Swapping side chains on a minibinder for a DUF3782 protein

The target is a DUF3782 domain-containing protein from Thermoprotei, possibly just one domain of it.

Target sequence: MVIALREFSSLKEFIKSIDDEINELRKGLGELLRKLEEVRIRAEQERKIRELLSKLGRELPSALPNVIDFKNTRLILNPTPEQEVSSLEQAVESINNRVTYLQAIRKDLEVLGASDIEVKVVVIYVEGLPRIILLKM

Starting minibinder: DEEEEEDERLFARVVRILLEDRREFLSDPDASRAARRRQARLYAEVAAELLEIFEEVRRRRRRRRRR

In silico complex, binder last:
């Protein structure tokens, strides 16, 4: 695991970095949600087509299996709209969890009465999220 | 563009399936007259509904392009 370390000249500067990341994550989330809605429409259309063909006893051919699971990743060859929806939903959940984590840190710092007092702030990041905050007064 | 091409390929496959289904039910020697009429009505309903889906997809794409 790679650990990142950043230094700030105040808690206010660190909090600003949290706010900036939340804003960037929310912008990415908005774009992702728009894409997800488009793919959901395509998935519903394909589902309706499959239902109609099934009334005639017919099926759309599929290229199964199309998924290869590696130890840490998954490859999907020519994903169906439904597979794409499921994958994008995981990305949405991940972004939401990240935003929630950052918001909780920001709230905790407000409880401490954080100010723009000039102190050295050293932050240890694990997996891109603040884990440990060192205040060197 | 890429999404339009994917949609049209899907529609072409569905049309091929419909044509093959029609050919098979027309050639079934064991089907009664009543069964053939029932199947023909079902086929017409399904085909009409599928064509409506294709047109809705194309209308949505045209509206997006105009914006």
């Amino acid at each position: 695991m790679v650990i990142a370390l950043r230094e700030f000249s105040s808690l206010k500067e660190f909090i600003k970095s949290i706010d900036d990341e939340i804003n960037e994550l929310r912008k990415g989330l908005g774009e992702l949600l728009r894409k997800l809605e488009e793919v959901r429409i395509r998935a519903e259309q394909e589902r309706k087509i499959r239902e109609l063909l099934s009334k005639l006893g017919r099926e759309l051919p599929s290229a199964l299996p199309n998924v290869i699971d590696f130890k840490n990743t998954r490859l999907i060859l020519n994903p169906t709209p439904e597979q794409e929806v499921s994958s994008l939903e995981q990305a949405v959940e991940s972004i939401n969890n990240r935003v929630t984590y950052l918001q909780a840190i920001r709230k905790d710092l407000e409880v401490l009465g954080a100010s723009d007092i000039e102190v050295k702030v050293v932050v240890i990041y694990v997996e891109g999220l603040p884990r440990i905050i060192l205040l060197k007064m | 563009d890429e999404e339009e091409e994917e949609d049209e390929r899907l529609f072409a496959r569905v049309v091929r399936i419909l044509l093959e289904d029609r050919r098979e039910f027309l050639s079934d020697p064991d089907a009664s007259r009543a069964a053939r009429r029932r199947q023909a009505r079902l086929y017409a309903e399904v085909a009409a509904e599928l064509l409506e889906i294709f047109e809705e997809v194309r209308r949505r794409r045209r509206r997006r392009r105009r914006r």

Nothing here has been measured: the structures and the effects on binding are all computed predictions.

What happens when the binder takes Glu3→Tyr, Glu6→Leu and Glu49→Tyr? Result: a large predicted loss. In the binder's first helix, Glu3 and Glu6 form salt bridges with the target's Lys35 and Arg42, while Glu49 in the second helix rests against target Leu52. The variant has no reliable placement on the target, possibly because neutral side chains cannot replace those charge pairs. The starting sequence remains the working design.

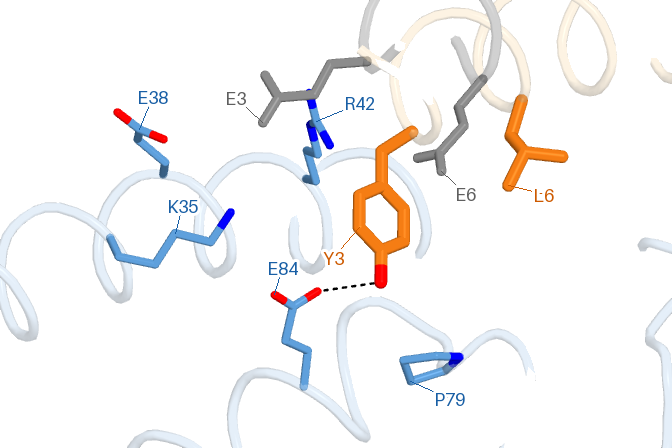
Glu3→Tyr and Glu6→Leu near target Lys35, Glu38 and Arg42, with old side chains gray, new ones orange and target residues blue. The close-ups each come from a single predicted structure, whose polar contacts are dashed; the discussion ignores those that don't recur across predictions.

How do Asp30→Arg, Ile53→Leu and Phe54→Arg fare? Result: the predicted effect is strongly negative. Binder Asp30 sits in a loop with no lasting target contact, Ile53 lies against target Lys48 and Ile49, and Phe54 grazes that same isoleucine. Reshaping this patch and adding positive charge near a lysine may disturb it, but no dependable complex emerges to show how.

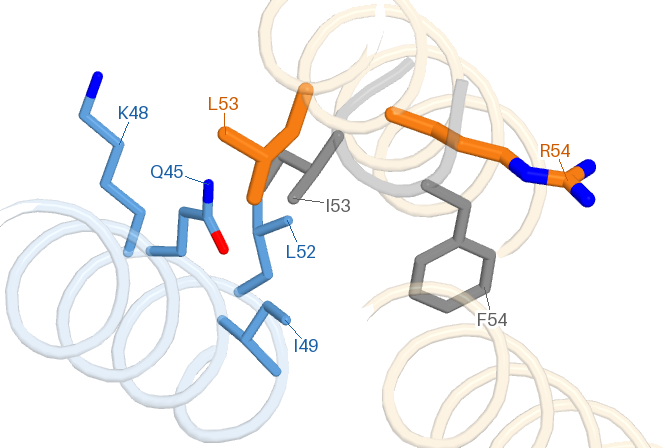
Ile53→Leu and Phe54→Arg with target Gln45, Lys48, Ile49 and Leu52.

What about Ile53→Leu alongside Asp21→Ala and Arg22→Leu? Result: a steep predicted loss. Binder Asp21 touches target Leu56 and pairs with target Arg58, whereas Arg22 has no regular partner. Alanine cannot make that salt bridge, though the repeated Ile53 swap could also be why the binder's position becomes uncertain.

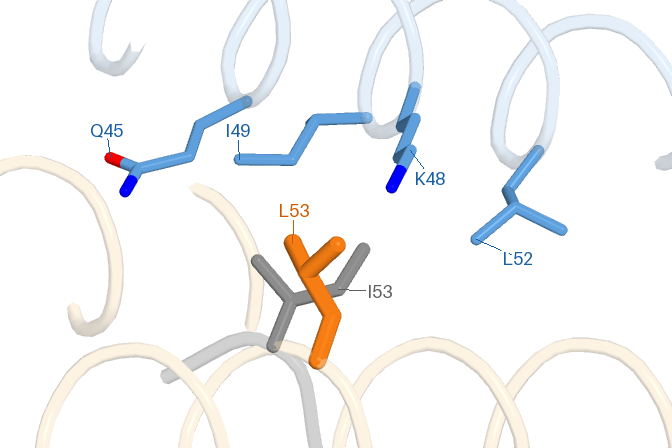
Ile53→Leu with target Lys48, Ile49 and Leu52.

Where do Ile17→Val, Leu50→Asn and Arg64→Met lead? Result: to a large predicted loss. Binder Ile17 nestles against the target's Leu53, Arg58 and Leu60, Leu50 covers its Ile49 and Leu52, and Arg64 pairs with its Glu38. The swaps shrink one hydrophobic side chain, make another polar and remove a charge, any of which might explain the lack of a settled complex.

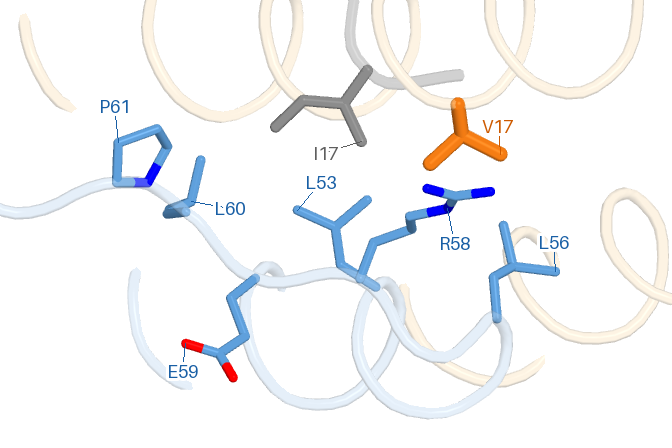
Ile17→Val overlaid on the working design's pose, with target Leu53, Arg58 and Leu60.

What do Glu3→Ser, Tyr43→Lys and Leu50→Tyr do? Result: the effect is predicted to be heavily negative, with no convincing way to dock. Serine gives up the salt bridge to target Lys35, and lysine replaces a ring that lies on target Leu56. Tyrosine may also be too bulky for the spot where binder Leu50 meets target Ile49 and Leu52.

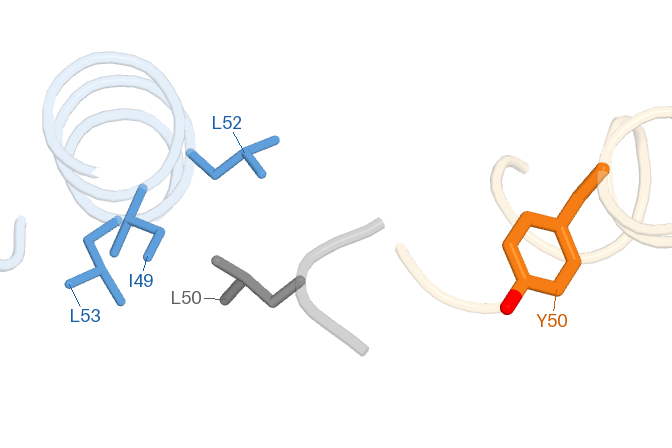
Leu50→Tyr overlaid on the working design's pose, with target Ile49, Leu52 and Leu53.

How does the pair Glu3→Asp and Glu6→Ile perform? Result: another large predicted loss, and the binding geometry is unresolved. Aspartate keeps the binder's charge near target Lys35 on a shorter arm. Isoleucine removes the charge facing target Arg42, making it the more drastic change chemically, though neither swap is tested alone.

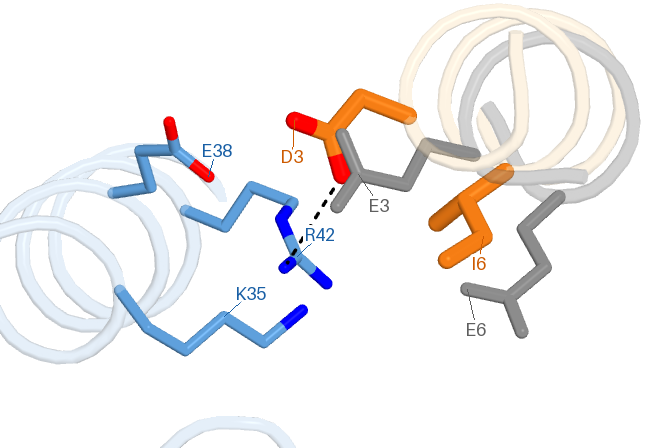
Glu3→Asp and Glu6→Ile with target Lys35, Glu38 and Arg42.

What follows from Glu6→Pro, Leu18→Met and Glu24→Ile? Result: a sharply negative predicted effect. Binder Leu18 only brushes target Leu53 and Leu56, but the glutamates form salt bridges with target Arg42 and Arg58. Removing both acids, while putting helix-breaking proline into the first helix, could account for the uncertain docking.

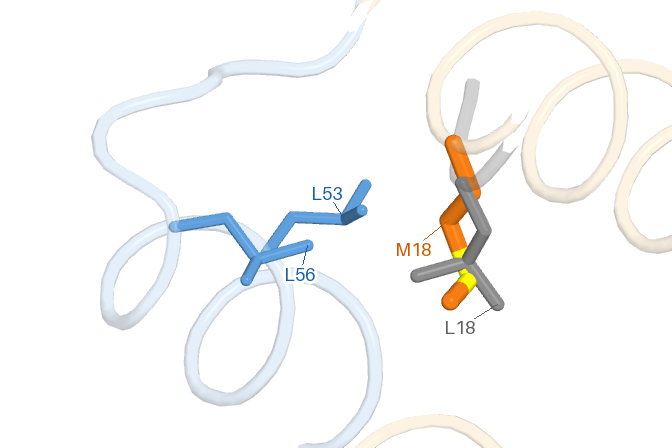
Leu18→Met with target Leu53 and Leu56.

What if Glu3→Asp comes with Glu6→Gln and Ile17→Tyr? Result: the predicted loss is large, and no clear complex forms. Glutamine keeps the shape of binder Glu6 without its charge for target Arg42. Tyrosine puts a big ring where Ile17 fits among target Leu53, Arg58 and Leu60, so either lost attraction or crowding is plausible.

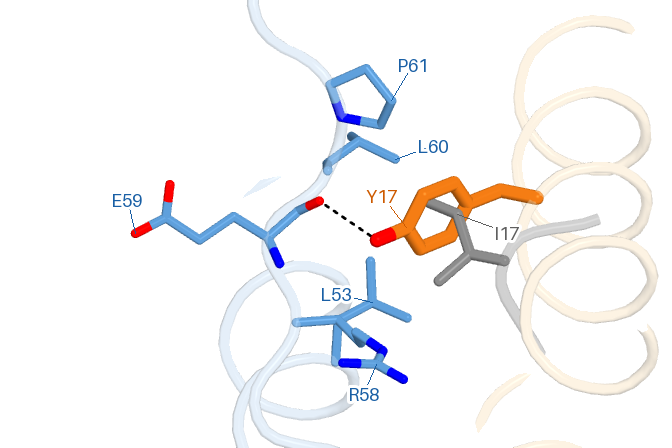
Ile17→Tyr with target Leu53, Arg58 and Leu60.

How does the binder respond to Val14→Met, Asp21→Val and Phe54→Tyr? Result: with a major predicted loss. Methionine lengthens a side chain already touching target Leu53, valine cannot pair with target Arg58, and tyrosine adds a hydroxyl near target Ile49. The variant cannot be placed with confidence, and the missing acid at binder position 21 is again a suspect.

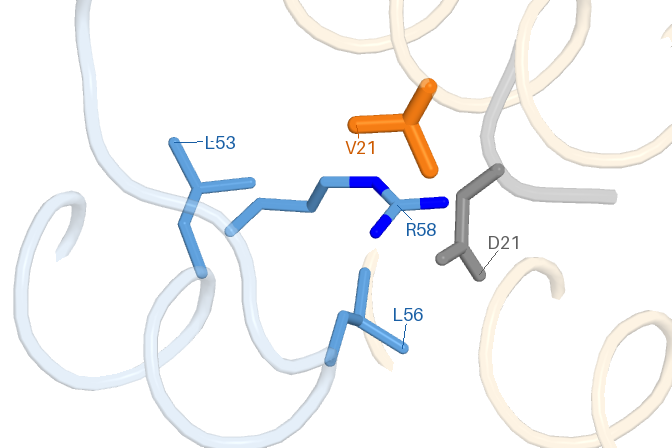
Asp21→Val with target Leu53, Leu56 and Arg58.

What comes of Asp21→Glu, Glu24→Tyr and Glu49→Gln? Result: the predicted effect is about neutral, so the working design stays. Binder Glu21 keeps the salt bridge to target Arg58 and the contact with target Leu56, and Gln49 still leans on target Leu52. Tyr24 loses its salt bridge and only skims Arg58, which suggests that an acid at binder position 21 can serve this arginine alone.

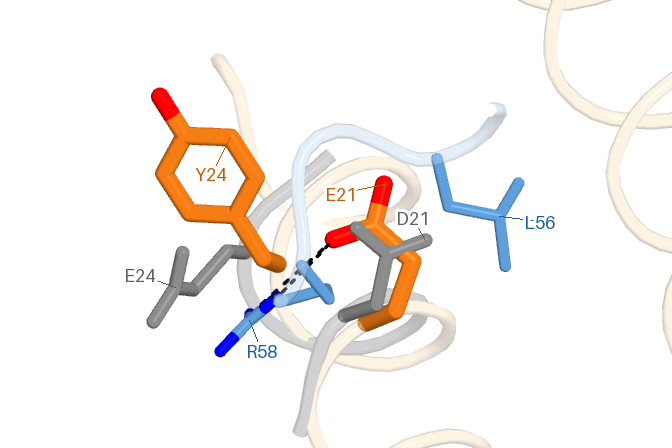
Asp21→Glu and Glu24→Tyr with target Leu56 and Arg58.

And Glu24→Tyr together with Arg60→Val? Result: a predicted loss. Tyrosine again hardly reaches target Arg58, and the short valine loses the hold that binder Arg60 has on target Ile41. Binder Glu3 picks up packing and a salt bridge with target Arg42, which does not compensate. Since Tyr24 is tolerated in the previous step, Val60 is the likelier cause, although the accompanying swaps differ.

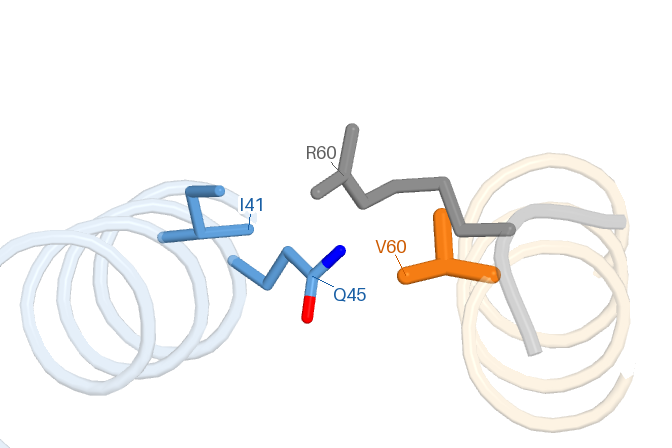
Arg60→Val with target Ile41 and Gln45.

What do Asp21→Asn and Glu49→Met bring? Result: a strongly negative predicted effect, with no trustworthy arrangement of the chains. Methionine could in principle still lie against target Leu52. Asparagine matches aspartate in size but offers target Arg58 no charge, so charge appears to count for more than shape at binder position 21.

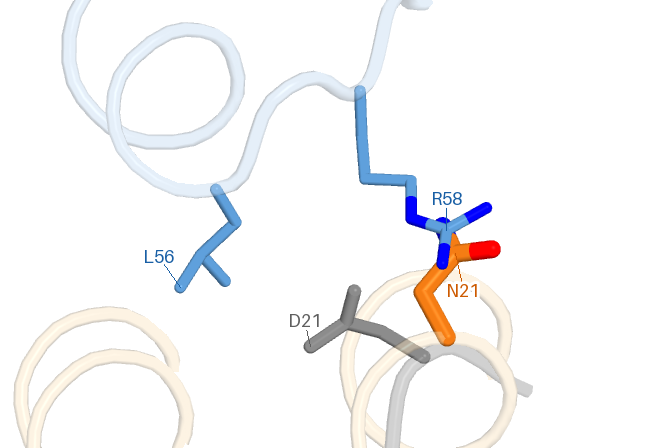
Asp21→Asn overlaid on the working design's pose, with target Leu56 and Arg58.

What is the effect of Glu24→Trp, Leu50→Trp and Phe54→Ile? Result: a large predicted loss, leaving the binder without a definite position. Trp24 removes a salt bridge to target Arg58, and Ile54 trims a marginal contact with target Ile49. Trp50 must fit against target Ile49 and Leu52, where the losses with asparagine and tyrosine also hint at a preference for a medium-sized aliphatic side chain.

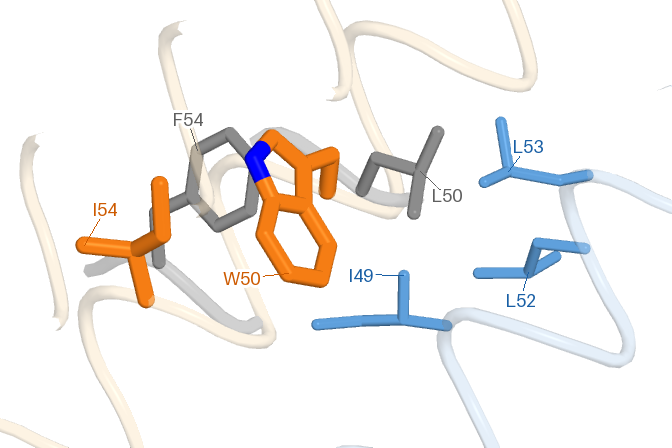
Leu50→Trp and Phe54→Ile overlaid on the working design's pose, with target Ile49, Leu52 and Leu53.

How do Glu3→Asp and Val46→Ile work together? Result: a predicted gain, and this becomes the working design. Binder Ile46 keeps valine's contacts with target Leu52 and Leu56 but drops the one with Lys55. Asp3 loses the salt bridge to target Lys35 and stays near the like-charged Glu38, while binder Leu50 slips off target Ile49. These contacts do not explain the gain, though isoleucine's extra carbon may fill the space between the leucines better.

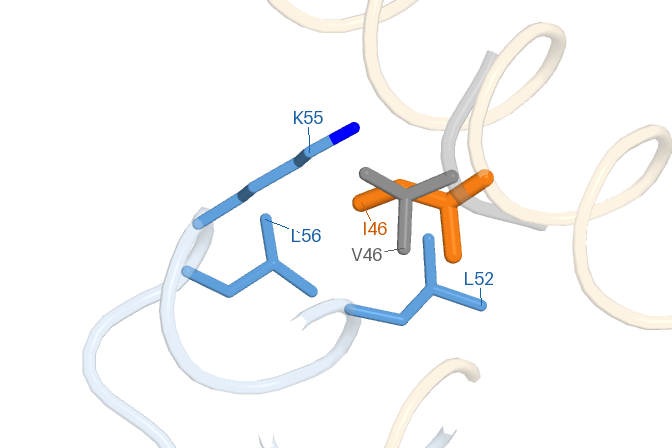
Val46→Ile with target Leu52, Lys55 and Leu56.

What happens with Asp1→Ser, Val14→Ala and the reversal Ile46→Val? Result: the predicted effect is strongly negative. Binder position 1 has no stable contact either way, Ala14 still touches target Ile49, and Val46 still meets target Leu52 and Leu56.

Elsewhere, binder Asp7 loses its salt bridge to target Arg42, Asp21 leaves target Leu56, and Phe54 leaves target Ile49. New contacts, from binder Leu10, Leu50 and Arg61 to target Glu46, Ile49 and Glu38 respectively, do not offset this. The smaller side chains at 14 and 46 may loosen the fit.

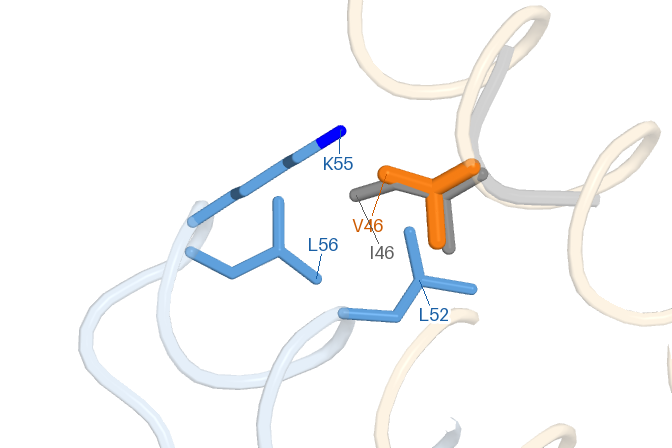
Ile46→Val with target Leu52, Lys55 and Leu56.

Where do Leu42→Phe, Phe54→Asp and Arg67→Ala take the design? Result: to a large predicted loss, without a credible docked structure. Binder Leu42 lies on target Leu56, Phe54 now sits against target Ile49, and the terminal Arg67 pairs with target Glu37. A bulkier ring, a charge beside a hydrophobic residue and a missing salt bridge could each contribute.

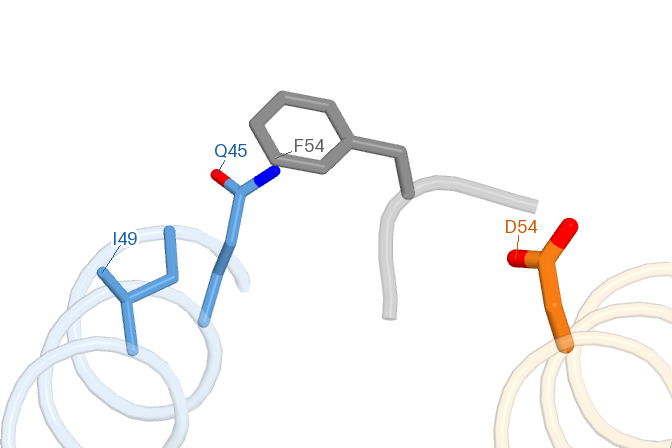
Phe54→Asp overlaid on the working design's pose, with target Gln45 and Ile49.

What about Asp7→Ser, Val57→Thr and Arg61→Phe? Result: the predicted effect is positive, and all three swaps join the working design. Binder Ser7 trades a salt bridge with target Arg42 for hydrogen bonds to target Gln45, including its backbone. Thr57 stays against Gln45 but leaves target Ile41. Phe61 removes a positive charge near target Arg42 and lays its ring on target Glu38 and Ile41.

Binder Asp3 now touches target Glu38 and Arg42 and pairs with Lys35. Meanwhile, binder Arg13 loses a hydrogen bond to the backbone of target Pro61, and Ile53 leaves target Gln45 and Ile49. Less repulsion and new hydrogen bonds plausibly outweigh these losses, but no single swap can be credited.

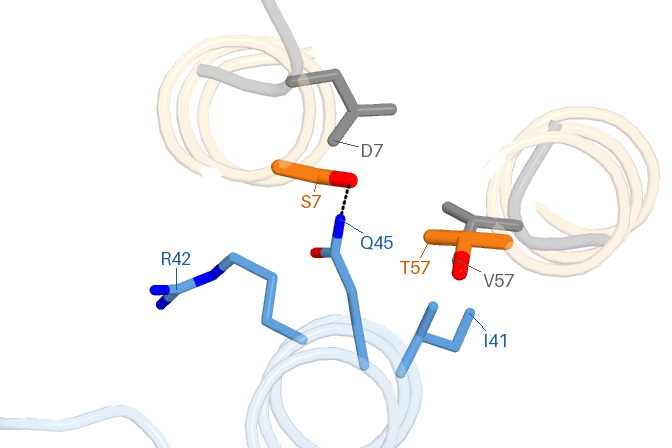
Asp7→Ser and Val57→Thr with target Ile41, Arg42 and Gln45.

How do Arg13→Asp, Asp21→Trp and Glu49→Ile fare? Result: a heavy predicted loss, and the docking is again uncertain. Binder Arg13 is only lightly in touch with target Leu60 and Pro61. Asp21 pairs with target Arg58, however, and Glu49 now pairs with target Lys55 while resting on Leu52. Hydrophobic replacements can keep neither salt bridge, which may explain the outcome.

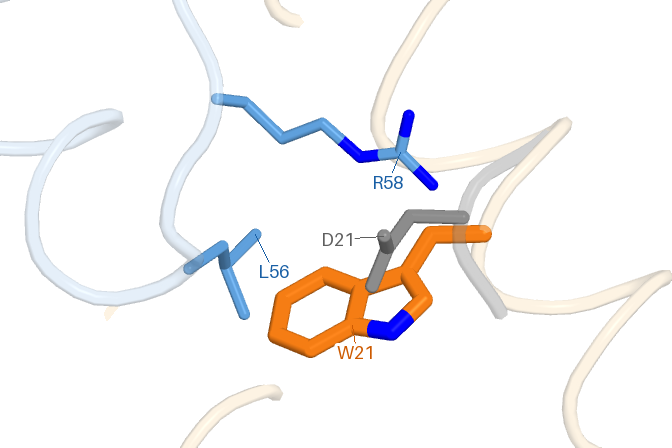
Asp21→Trp overlaid on the working design's pose, with target Leu56 and Arg58.

What do Leu18→Met, Ala31→Lys and Phe54→Gln do? Result: a predicted gain, so all three are kept. Binder Met18 grazes target Leu56 but no longer Leu53, and loop position 31 stays clear of the target. Phe54 has no persistent contact by this stage, whereas Gln54 hydrogen-bonds to target Gln45. Binder Val14 also regains target Leu53. The hydrogen bond is an appealing explanation, though the swaps are not separated.

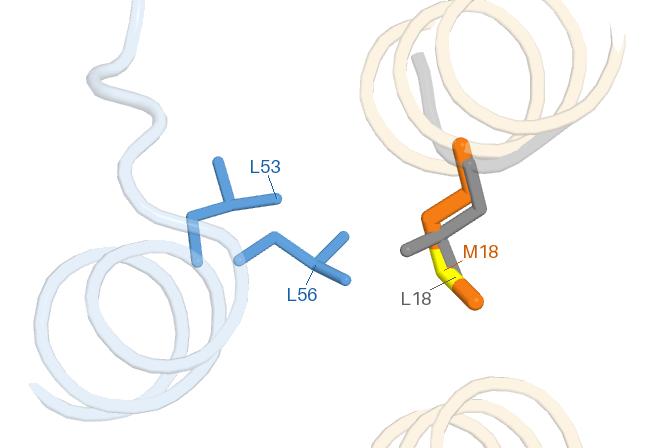
Leu18→Met with target Leu53 and Leu56.

That design is the best overall, with a large predicted gain over the start and a confidently modelled interface. It carries Glu3→Asp, Asp7→Ser, Leu18→Met, Ala31→Lys, Val46→Ile, Phe54→Gln, Val57→Thr and Arg61→Phe.

Final minibinder: DEDEEESERLFARVVRIMLEDRREFLSDPDKSRAARRRQARLYAEIAAELLEIQEETRRRFRRRRRR

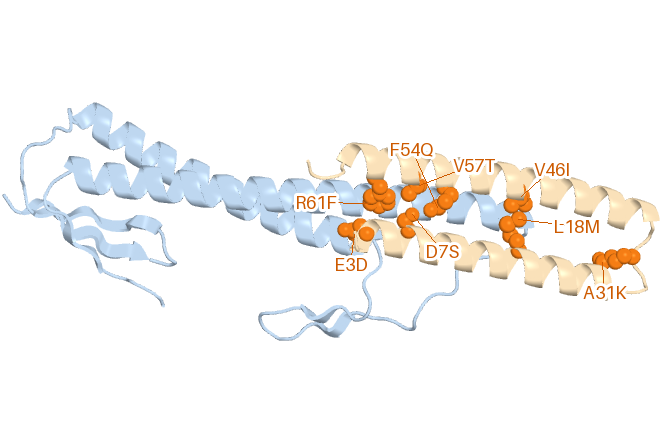
The whole final complex, with the target pale blue, the binder pale orange and the changed side chains as orange spheres.

The predictions favor a binder that covers the target's Ile49, Leu52, Leu53, Leu56 and Leu60 with hydrophobic side chains. Binder Leu10, Val14, Ile17, Leu42, Tyr43, Ile46 and Leu50 do that job, with Ile53 against target Lys48. Along the same target helix, Gln45 suits small or polar partners such as binder Ser7, Gln54 and Thr57, while Ile41 suits the long or aromatic side chains of binder Arg60, Phe61 and Arg64.

They also favor acids facing the target's positive charges: Asp or Glu at binder position 21 for Arg58, and Asp3 and Glu6 near Lys35 and Arg42. Binder Glu24 and Glu49 add salt bridges but look more negotiable. Because every step combines swaps, the cautions are inferences: avoid removing the acid at binder position 6 or 21, shrinking 14, 17 or 60, crowding 17 or 50 with rings, making 50 polar, or putting a charge at 54.